Reshaping a minibinder against equistatin

The starting design is a helical minibinder of 88 residues that has no well-defined predicted position on its target, a thyroglobulin type-1 domain of equistatin from the sea anemone Actinia equina.

Target sequence: LSECEEARIKAHSNSLRVEMFVPECFEDGSYNPVQCWPSTGYCWCVDEGGVKVPGSDVRFKRPTC

Starting design: QHLSILEIATVLANYVLPESEEEREFYRDTLLANGKQIRKEVKKMSDKEVREKIKKIFKEKGVTIEEVAKGAKELGMKDFVKALKYLQ

Structure prediction before any mutation:
């Protein structure tokens, strides 16, 4: 399993108890460079390791990464 | 995109009472793009604890179950509309 896929599993295990951000992964298991948190409307860019690119946050839109 | 049932309720409430058209469109697109996941998650509304948490979300957002049902129907979310009857 990729780091992204492991992060999804961990987030899912906590889903009912805590409103958790769930990362988006491509079919090959890599991080989607555009990450969104639907309930807040925020999206941001991440690098290959899933780390947020500072200053990339946008609300109600998907950034160009 | 993974949306928990509580997140779906929140997004739908925000769609019904948005602060701008840009916000409304974002929430609309989010709900329409995730229909299959939403149908799977709606089944969790059979759980009393889940239903109570959803009622609390709607109360805190200032939307009625009727307003939410109207918005869900507008978006073609038939299973969610049916499930909302359990909240009434």
């Amino acid at each position: 399993l990729s780091e992204c896929e492991e992060a999804r599993i961990k987030a899912h295990s906590n889903s009912l108890r805590v409103e958790m951000f769930v990362p988006e992964c491509f079919e090959d298991g890599s991080y989607n460079p555009v990450q969104c948190w639907p309930s807040t409307g925020y999206c941001w860019c991440v690098d290959e390791g899933g780390v947020k690119v500072p200053g990339s946050d946008v609300r109600f839109k998907r950034p160009t990464c | 995109q993974h949306l928990s049932i509580l997140e779906i309720a929140t997004v739908l409430a925000n769609y019904v009472l948005p602060e701008s058209e840009e916000e409304r469109e974002f929430y609309r697109d989010t709900l329409l793009a995730n229909g299959k996941q939403i149908r799977k998650e709606v089944k969790k509304m059979s759980d009393k604890e889940v239903r109570e948490k959803i009622k609390k979300i709607f109360k805190e957002k200032g939307v009625t179950i009727e307003e939410v049902a109207k918005g869900a129907k507008e978006l073609g979310m038939k299973d969610f509309v049916k499930a909302l009857k359990y909240l009434q």

All structures and shifts in binding described here are computed, not measured. Each candidate is made from the best design so far, called the parent sequence, and is judged against it. Target residues are always identified as such, and all others belong to the binder.

With F26→Y and S46→R in helix 2 and V68→I in helix 4, the target is predicted to be engaged less well than by the parent sequence. The changes add a hydroxyl, a positive charge and a little bulk, but neither design docks reliably enough for contacts to explain the loss.

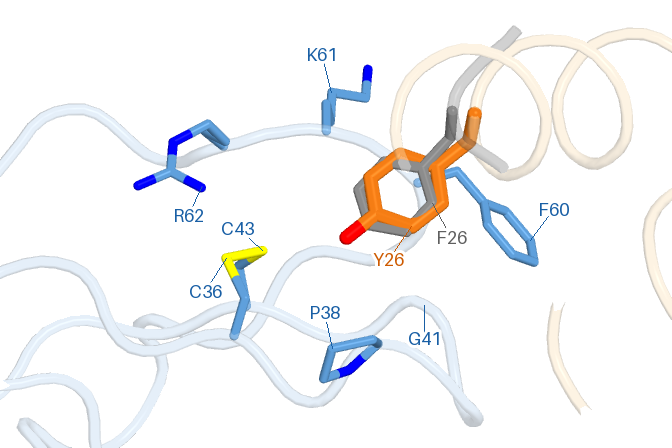
F26→Y is shown with the old side chain in gray, the new one in orange and target residues, including C36, P38, C43 and F60, in blue. Each close-up shows one of several predicted models, with close polar atoms joined by dashes; the description keeps to bonds found in a majority of the models.

With H2→N, E7→D and K53→E, the modelled association seems to deteriorate. This candidate alters the N-terminal loop, shortens an acid in helix 1 and reverses a charge in helix 3. Its placement remains uncertain, and it is set aside.

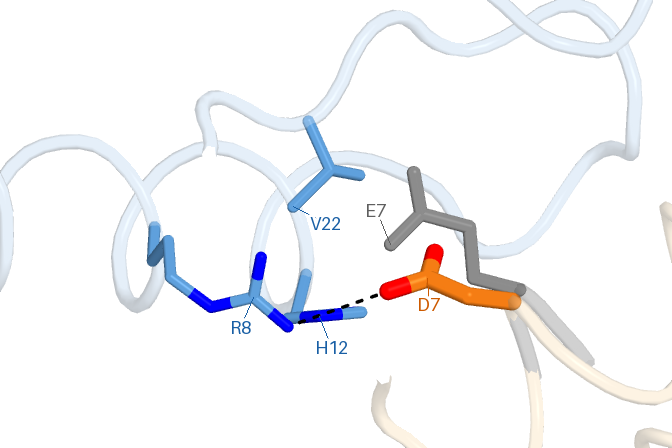
E7→D is shown with target R8, H12 and V22, the old binder overlaid on the new pose.

The next candidate, E7→V, T10→R and Y27→Q, is flagged for a possible loss of predicted affinity. Helix 1 becomes more positive and helix 2 gives up an aromatic ring, but there is still no dependable interface in which to interpret either effect.

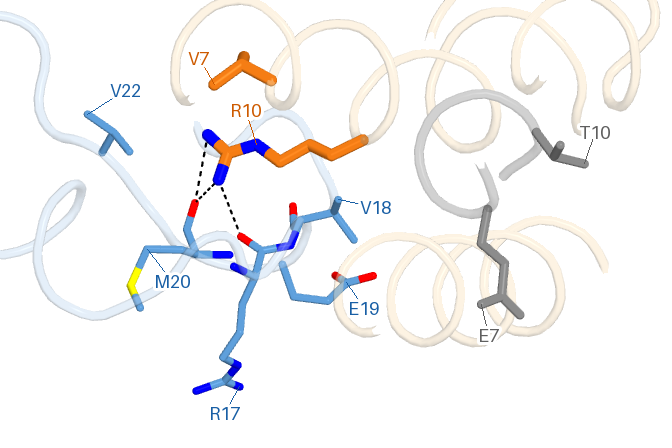
T10→R and E7→V are shown with target R17, V18, E19 and M20, the old binder overlaid on the new pose.

As far as predicted binding goes, F26→W, Y27→S and V68→I are together detrimental. One ring in helix 2 grows while its neighbour disappears, and the binder still finds no definite seat. The starting design remains the parent sequence.

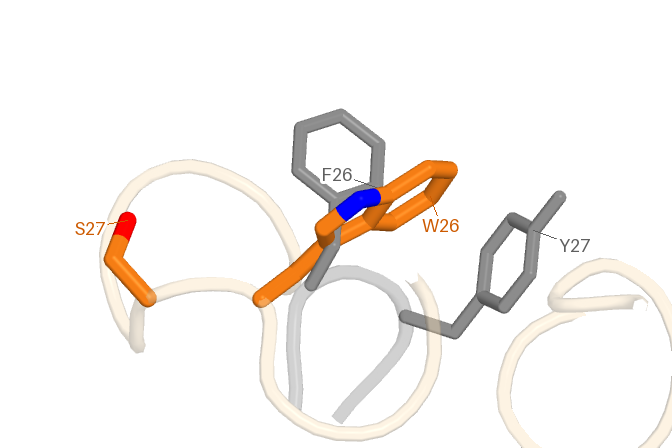
F26→W and Y27→S are shown with the old binder overlaid on the new pose and no target residue near enough to draw.

The computed affinity of the F26→Y, V42→L and S46→R candidate probably sinks slightly below that of the parent sequence. All three changes lie in helix 2, and with the docking unresolved, the small drop has no structural explanation.

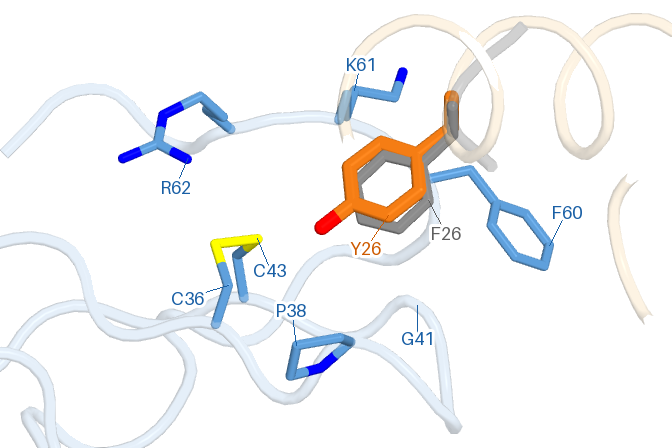
F26→Y is shown with target residues including G41, C43, F60 and K61.

With P18→A, I65→L and V68→I in place, the target is predicted to be engaged better, and this candidate becomes the parent sequence. The binder now takes a definite position, yet neither A18 in a loop nor L65 and I68 in helix 4 touch the target consistently. Replacing proline frees the backbone, and exchanging aliphatic side chains can adjust how helices pack, so the benefit may come through the binder's own fold. No single change can take the credit.

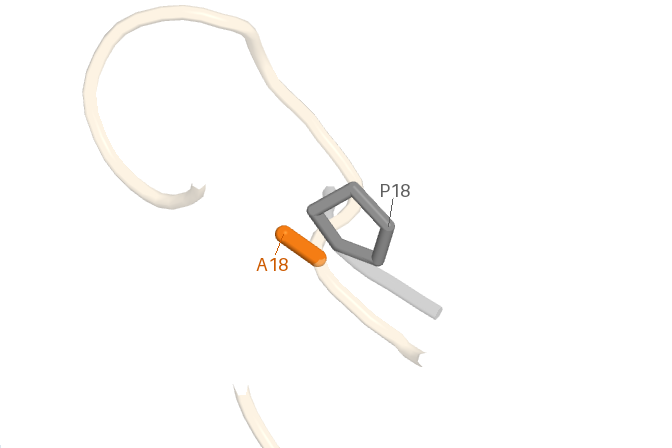
P18→A is shown with no target residue near enough to draw.

With E7→D, V16→I and E25→K, the modelled association seems to weaken. E7 rests against target P38, whereas the shorter D7 only grazes target E19, M20 and S39. Positions 16 and 25 have no lasting contact before or after. New contacts elsewhere, including L6 with target R17 and T10 with target E19, suggest that helix 1 shifts to a less favorable position.

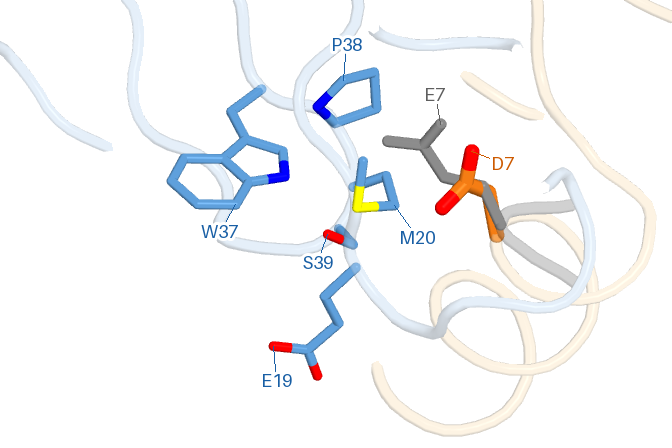
E7→D is shown with target E19, M20, W37, P38 and S39.

Q1→K, L6→Q and F26→Q raise a flag for a large loss of predicted affinity. In the parent sequence, Q1 lies against target E24, L6 against target L16 and V18, and F26 against target G41, C43 and F60. The candidate no longer docks reliably. Putting polar amides at two hydrophobic contact points is a plausible cause, though the new lysine may contribute.

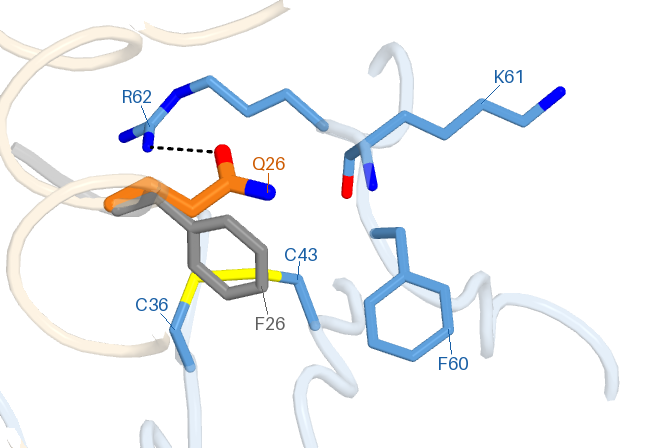
F26→Q is shown with target C36, C43, F60, K61 and R62, the old binder overlaid on the new pose.

For predicted binding, L17→K, R28→K and E52→K are about neutral, and the parent sequence stays. None of these positions holds onto the target in either design, which may be why the added positive charge is tolerated. E22 stops packing against target K61 at no evident cost.

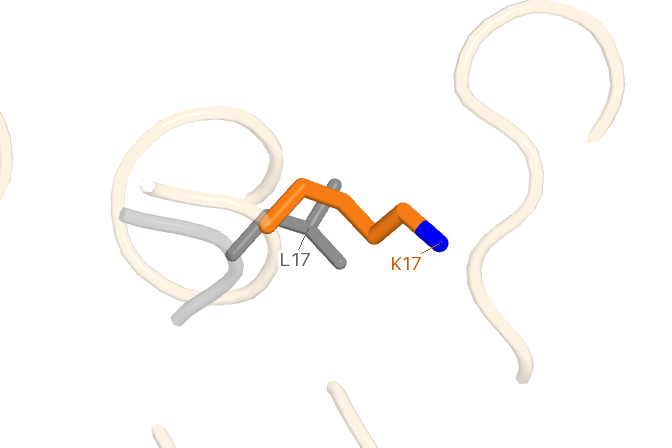
L17→K is shown with no target residue within drawing range.

The computed affinity of the T10→R, D47→S and V50→T candidate probably rises above that of the parent sequence, and all three changes are kept. T10 touches only target S39, while the longer R10 also reaches target E19. Position 47 stays out of contact, and position 50 loses a faint touch on target L16.

E7 now hydrogen-bonds to the side chain and backbone of target S39, although it also comes near the like charge of target E19. Arginine may ease that repulsion, but no salt bridge is seen and its effect is not isolated.

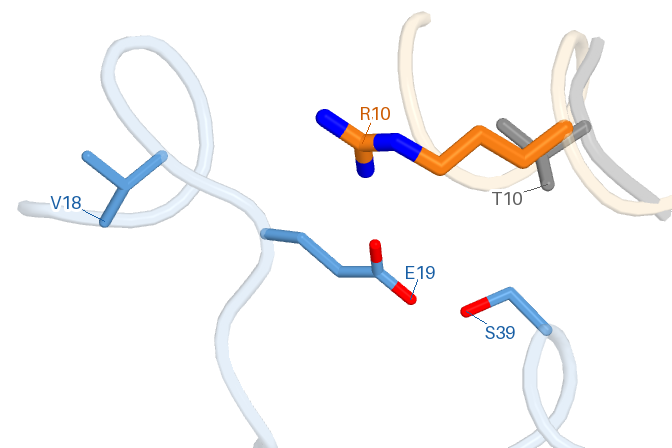
T10→R is shown with target V18, E19 and S39.

With F26→W, Y27→S and E49→S in place, the target is predicted to be engaged better, giving a new parent sequence. W26 keeps the phenylalanine's contacts with target G41, C43 and F60, extends to target C36 and K61, and hydrogen-bonds to the backbone of target P38. An indole offers both a broader face and an NH donor, which plausibly outweighs losing Y27's contact with target F60 and E22's salt bridge to target K61. Position 49 stays off the interface.

The same changes at 26 and 27 were part of a losing candidate built on the starting design, so their value may depend on a binder that is already seated.

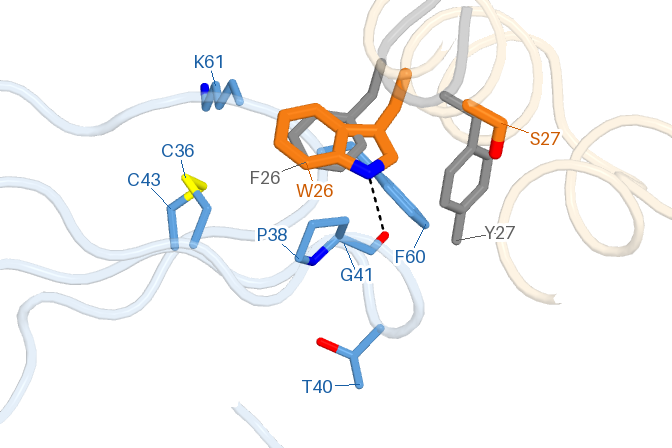
F26→W and Y27→S are shown with target C36, P38, G41, C43, F60 and K61.

With W26→Y, K40→E and S49→E, the modelled association seems to deteriorate sharply. Tyrosine still lies against target G41, C43, F60 and K61, but misses target C36 and the backbone bond to target P38. E7 also lets go of target S39, and new hydrogen bonds from Q1 and H2 do not compensate. Positions 40 and 49 make no stable contact, so the likeliest reading is that this site needs the indole's particular shape and donor.

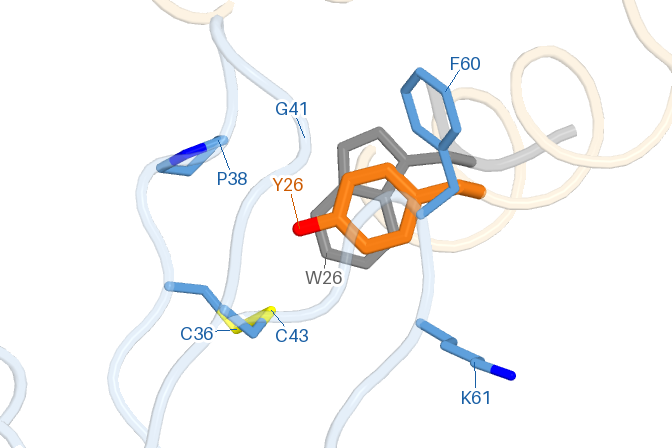
W26→Y is shown with target C36, P38, G41, C43, F60 and K61.

R10→T, S27→Y and E52→K are flagged for a possible drop in predicted affinity. The restored Y27 touches target S39 and F60 and bonds to the backbone of that serine, while E7 loses its hold on the same residue. T10 no longer reaches target E19, and position 52 remains uninvolved. Tyrosine may compete with E7, or E7 may need arginine beside it; this candidate cannot separate the two.

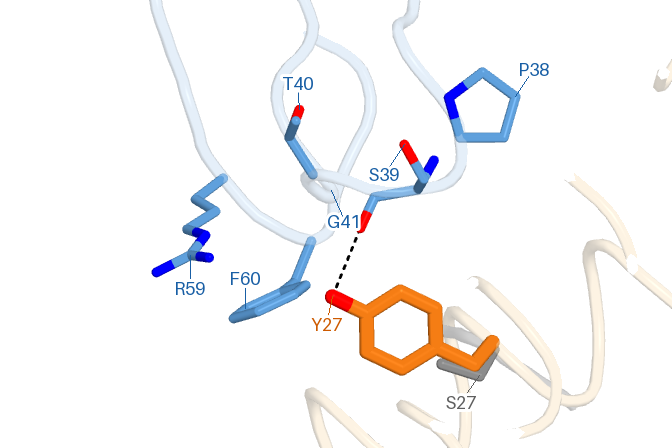
S27→Y is shown with target residues including P38, S39, R59 and F60.

As far as predicted binding goes, Q1→Y alone is strongly detrimental. Q1 only brushes target E24, whereas tyrosine presses against target E24, C36 and P38 and hydrogen-bonds to target R62. Meanwhile, V11 loses target P38, W26 loses target C36, and K53 loses its bond to the backbone of target L16. The ring seems to intrude on surface that other binder residues already use, so a richer local fit can make a poorer interface.

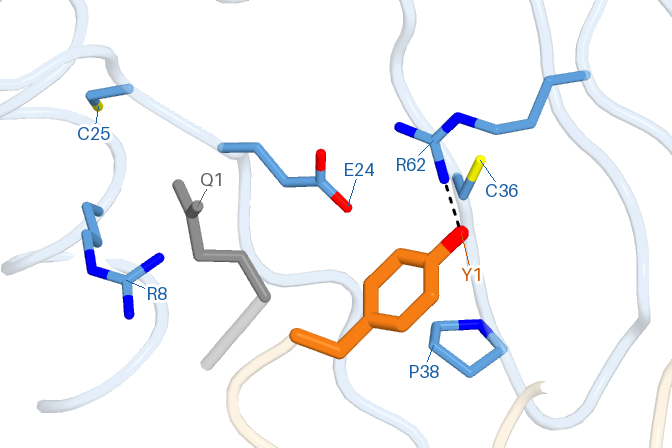
Q1→Y is shown with target residues including E24, C36, P38 and R62.

The computed affinity of the H2→D, L3→E and E23→V candidate probably sinks far below that of the parent sequence. Beforehand, H2 skims target R8, L3 covers target P38 and E23 leans on target F60; afterwards, no reliable placement remains. An acid at position 3 is a poor match for a nonpolar proline ring, although any of the three changes could contribute.

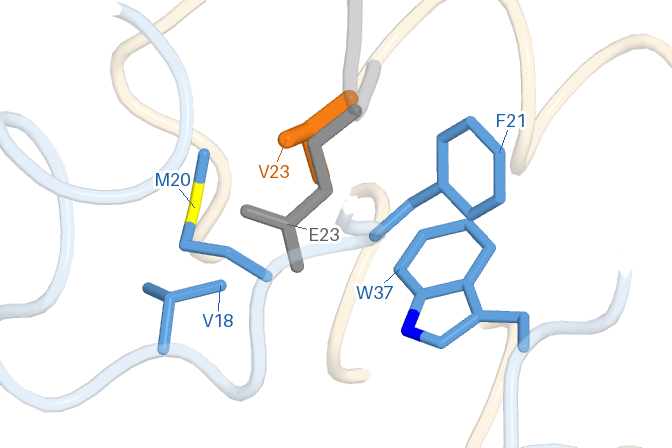
E23→V is shown with target V18, M20, F21 and W37, the old binder overlaid on the new pose.

With S4→H, N14→Y and W26→N in place, the target is predicted to be engaged far less well, and the docking becomes uncertain. Small S4 has only glancing contact with target H12, S15 and L16, and N14 bonds to the backbone of target S39; both become bulky rings. Asparagine at 26 cannot cover the surface that tryptophan does, which makes it a leading suspect.

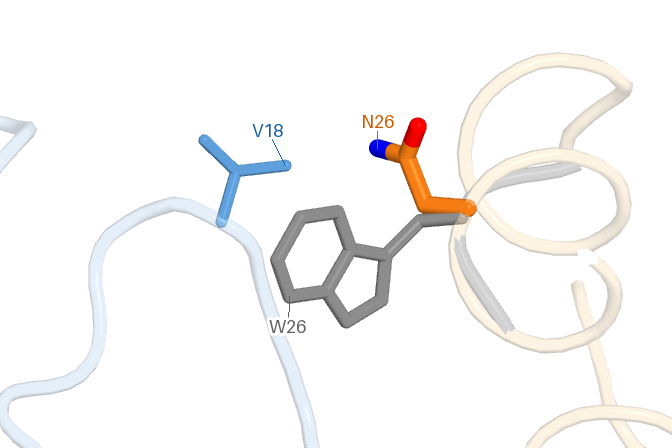
W26→N is shown with target V18, the old binder overlaid on the new pose.

With H2→L, the modelled association seems to improve, and the change is carried forward. Where histidine hardly reaches target R8, leucine nestles against both R8 and H12, a turn apart on the target's helix. Even these polar residues offer surfaces that can suit an aliphatic side chain, namely arginine's methylenes and histidine's ring face. Q1 also gains contact with target P38 and a hydrogen bond to the backbone of target C36. The gain belongs to this single change, perhaps partly because it settles the neighbouring residue.

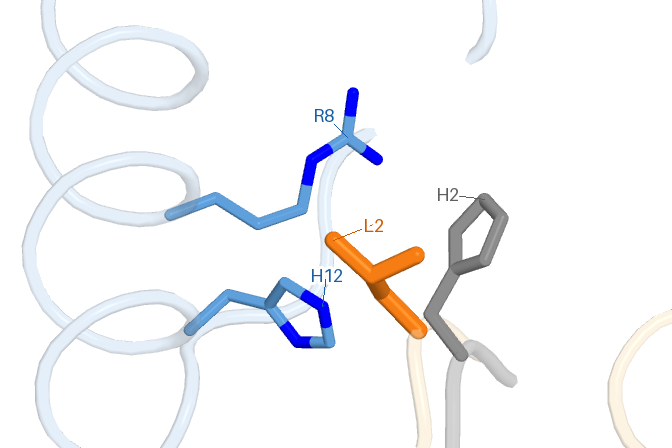
H2→L is shown with target R8 and H12.

L3→H draws a flag for a possible loss of predicted affinity. Leucine sits on target P38, while histidine moves to target V22 and bonds through its own backbone to target H12. The loop rearranges: L2 picks up target P38, and Q1 trades its packing and its bond to target C36 for a backbone bond to target E24. Leucine at 3 appears to hold the N-terminus in the more favorable arrangement.

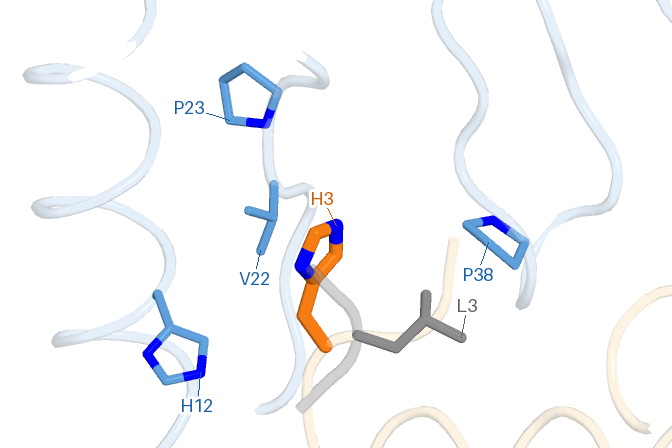
L3→H is shown with target H12, V22, P23 and P38.

For predicted binding, L6→E, E7→D and E41→Y are strongly detrimental, leaving no dependable docking. L6 had rested on target L16, E7 had bonded to target S39, and E41 had only skirted target H12. A charge facing leucine and an acid with shorter reach could both undermine helix 1's grip. Every candidate containing E7→D loses, though that change is never tested alone.

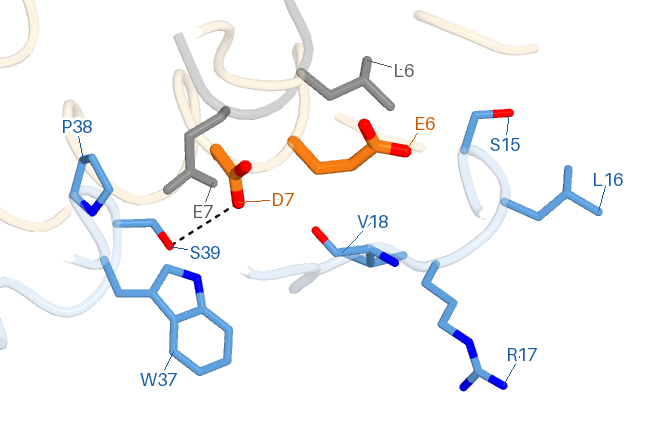
E7→D and L6→E are shown with target L16, V18, P38 and S39, the old binder overlaid on the new pose.

The best design overall is the candidate that introduced H2→L. It also carries T10→R, P18→A, F26→W, Y27→S, D47→S, E49→S, V50→T, I65→L and V68→I. It is predicted to bind far better than the starting design, through a confidently modelled interface.

Final design: QLLSILEIARVLANYVLAESEEEREWSRDTLLANGKQIRKEVKKMSSKSTREKIKKIFKEKGVTLEEIAKGAKELGMKDFVKALKYLQ

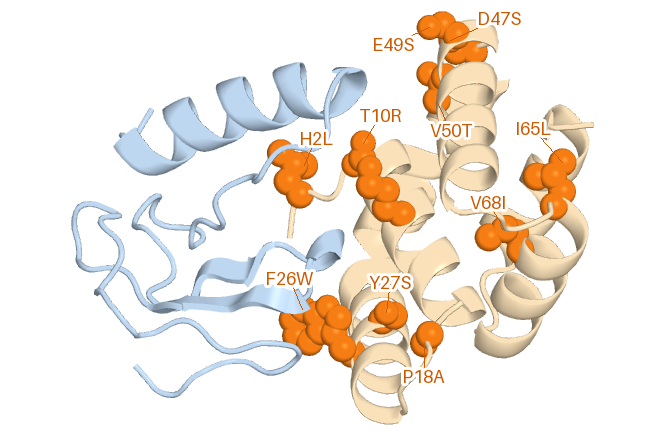
The final complex is shown with the target in pale blue, the binder in pale orange and the side chains that differ from the start as orange spheres.

The predictions favor a binder that surrounds target P38 and S39 and covers the adjoining patch of target C36, G41, C43, F60 and K61. Tryptophan at 26 suits that patch, combining broad packing with a hydrogen bond to the backbone of target P38. E22 and E23 flank target F60, while L3, V11 and T30 supply nonpolar surface to target P38. Target S39 takes hydrogen bonds from E7 and N14, in a favored combination that includes a long, positive R10 beside target E19 and a small serine at 27.

Near the N-terminus, single changes support glutamine over tyrosine at 1 and leucine over histidine at 2 and 3. Target L16 is met by hydrophobic L6, with K53 bonding to its backbone. Positions without direct contacts, such as 18, 65 and 68, may help present this surface.

The predictions argue against a bulky ring at 1 and, on the less certain evidence of grouped changes, against an acid at 3, polar or charged residues at 6, a shorter acid at 7 and smaller side chains at 26. Above all, they disfavor new contacts that come at the expense of the existing hold on target C36, P38 and S39.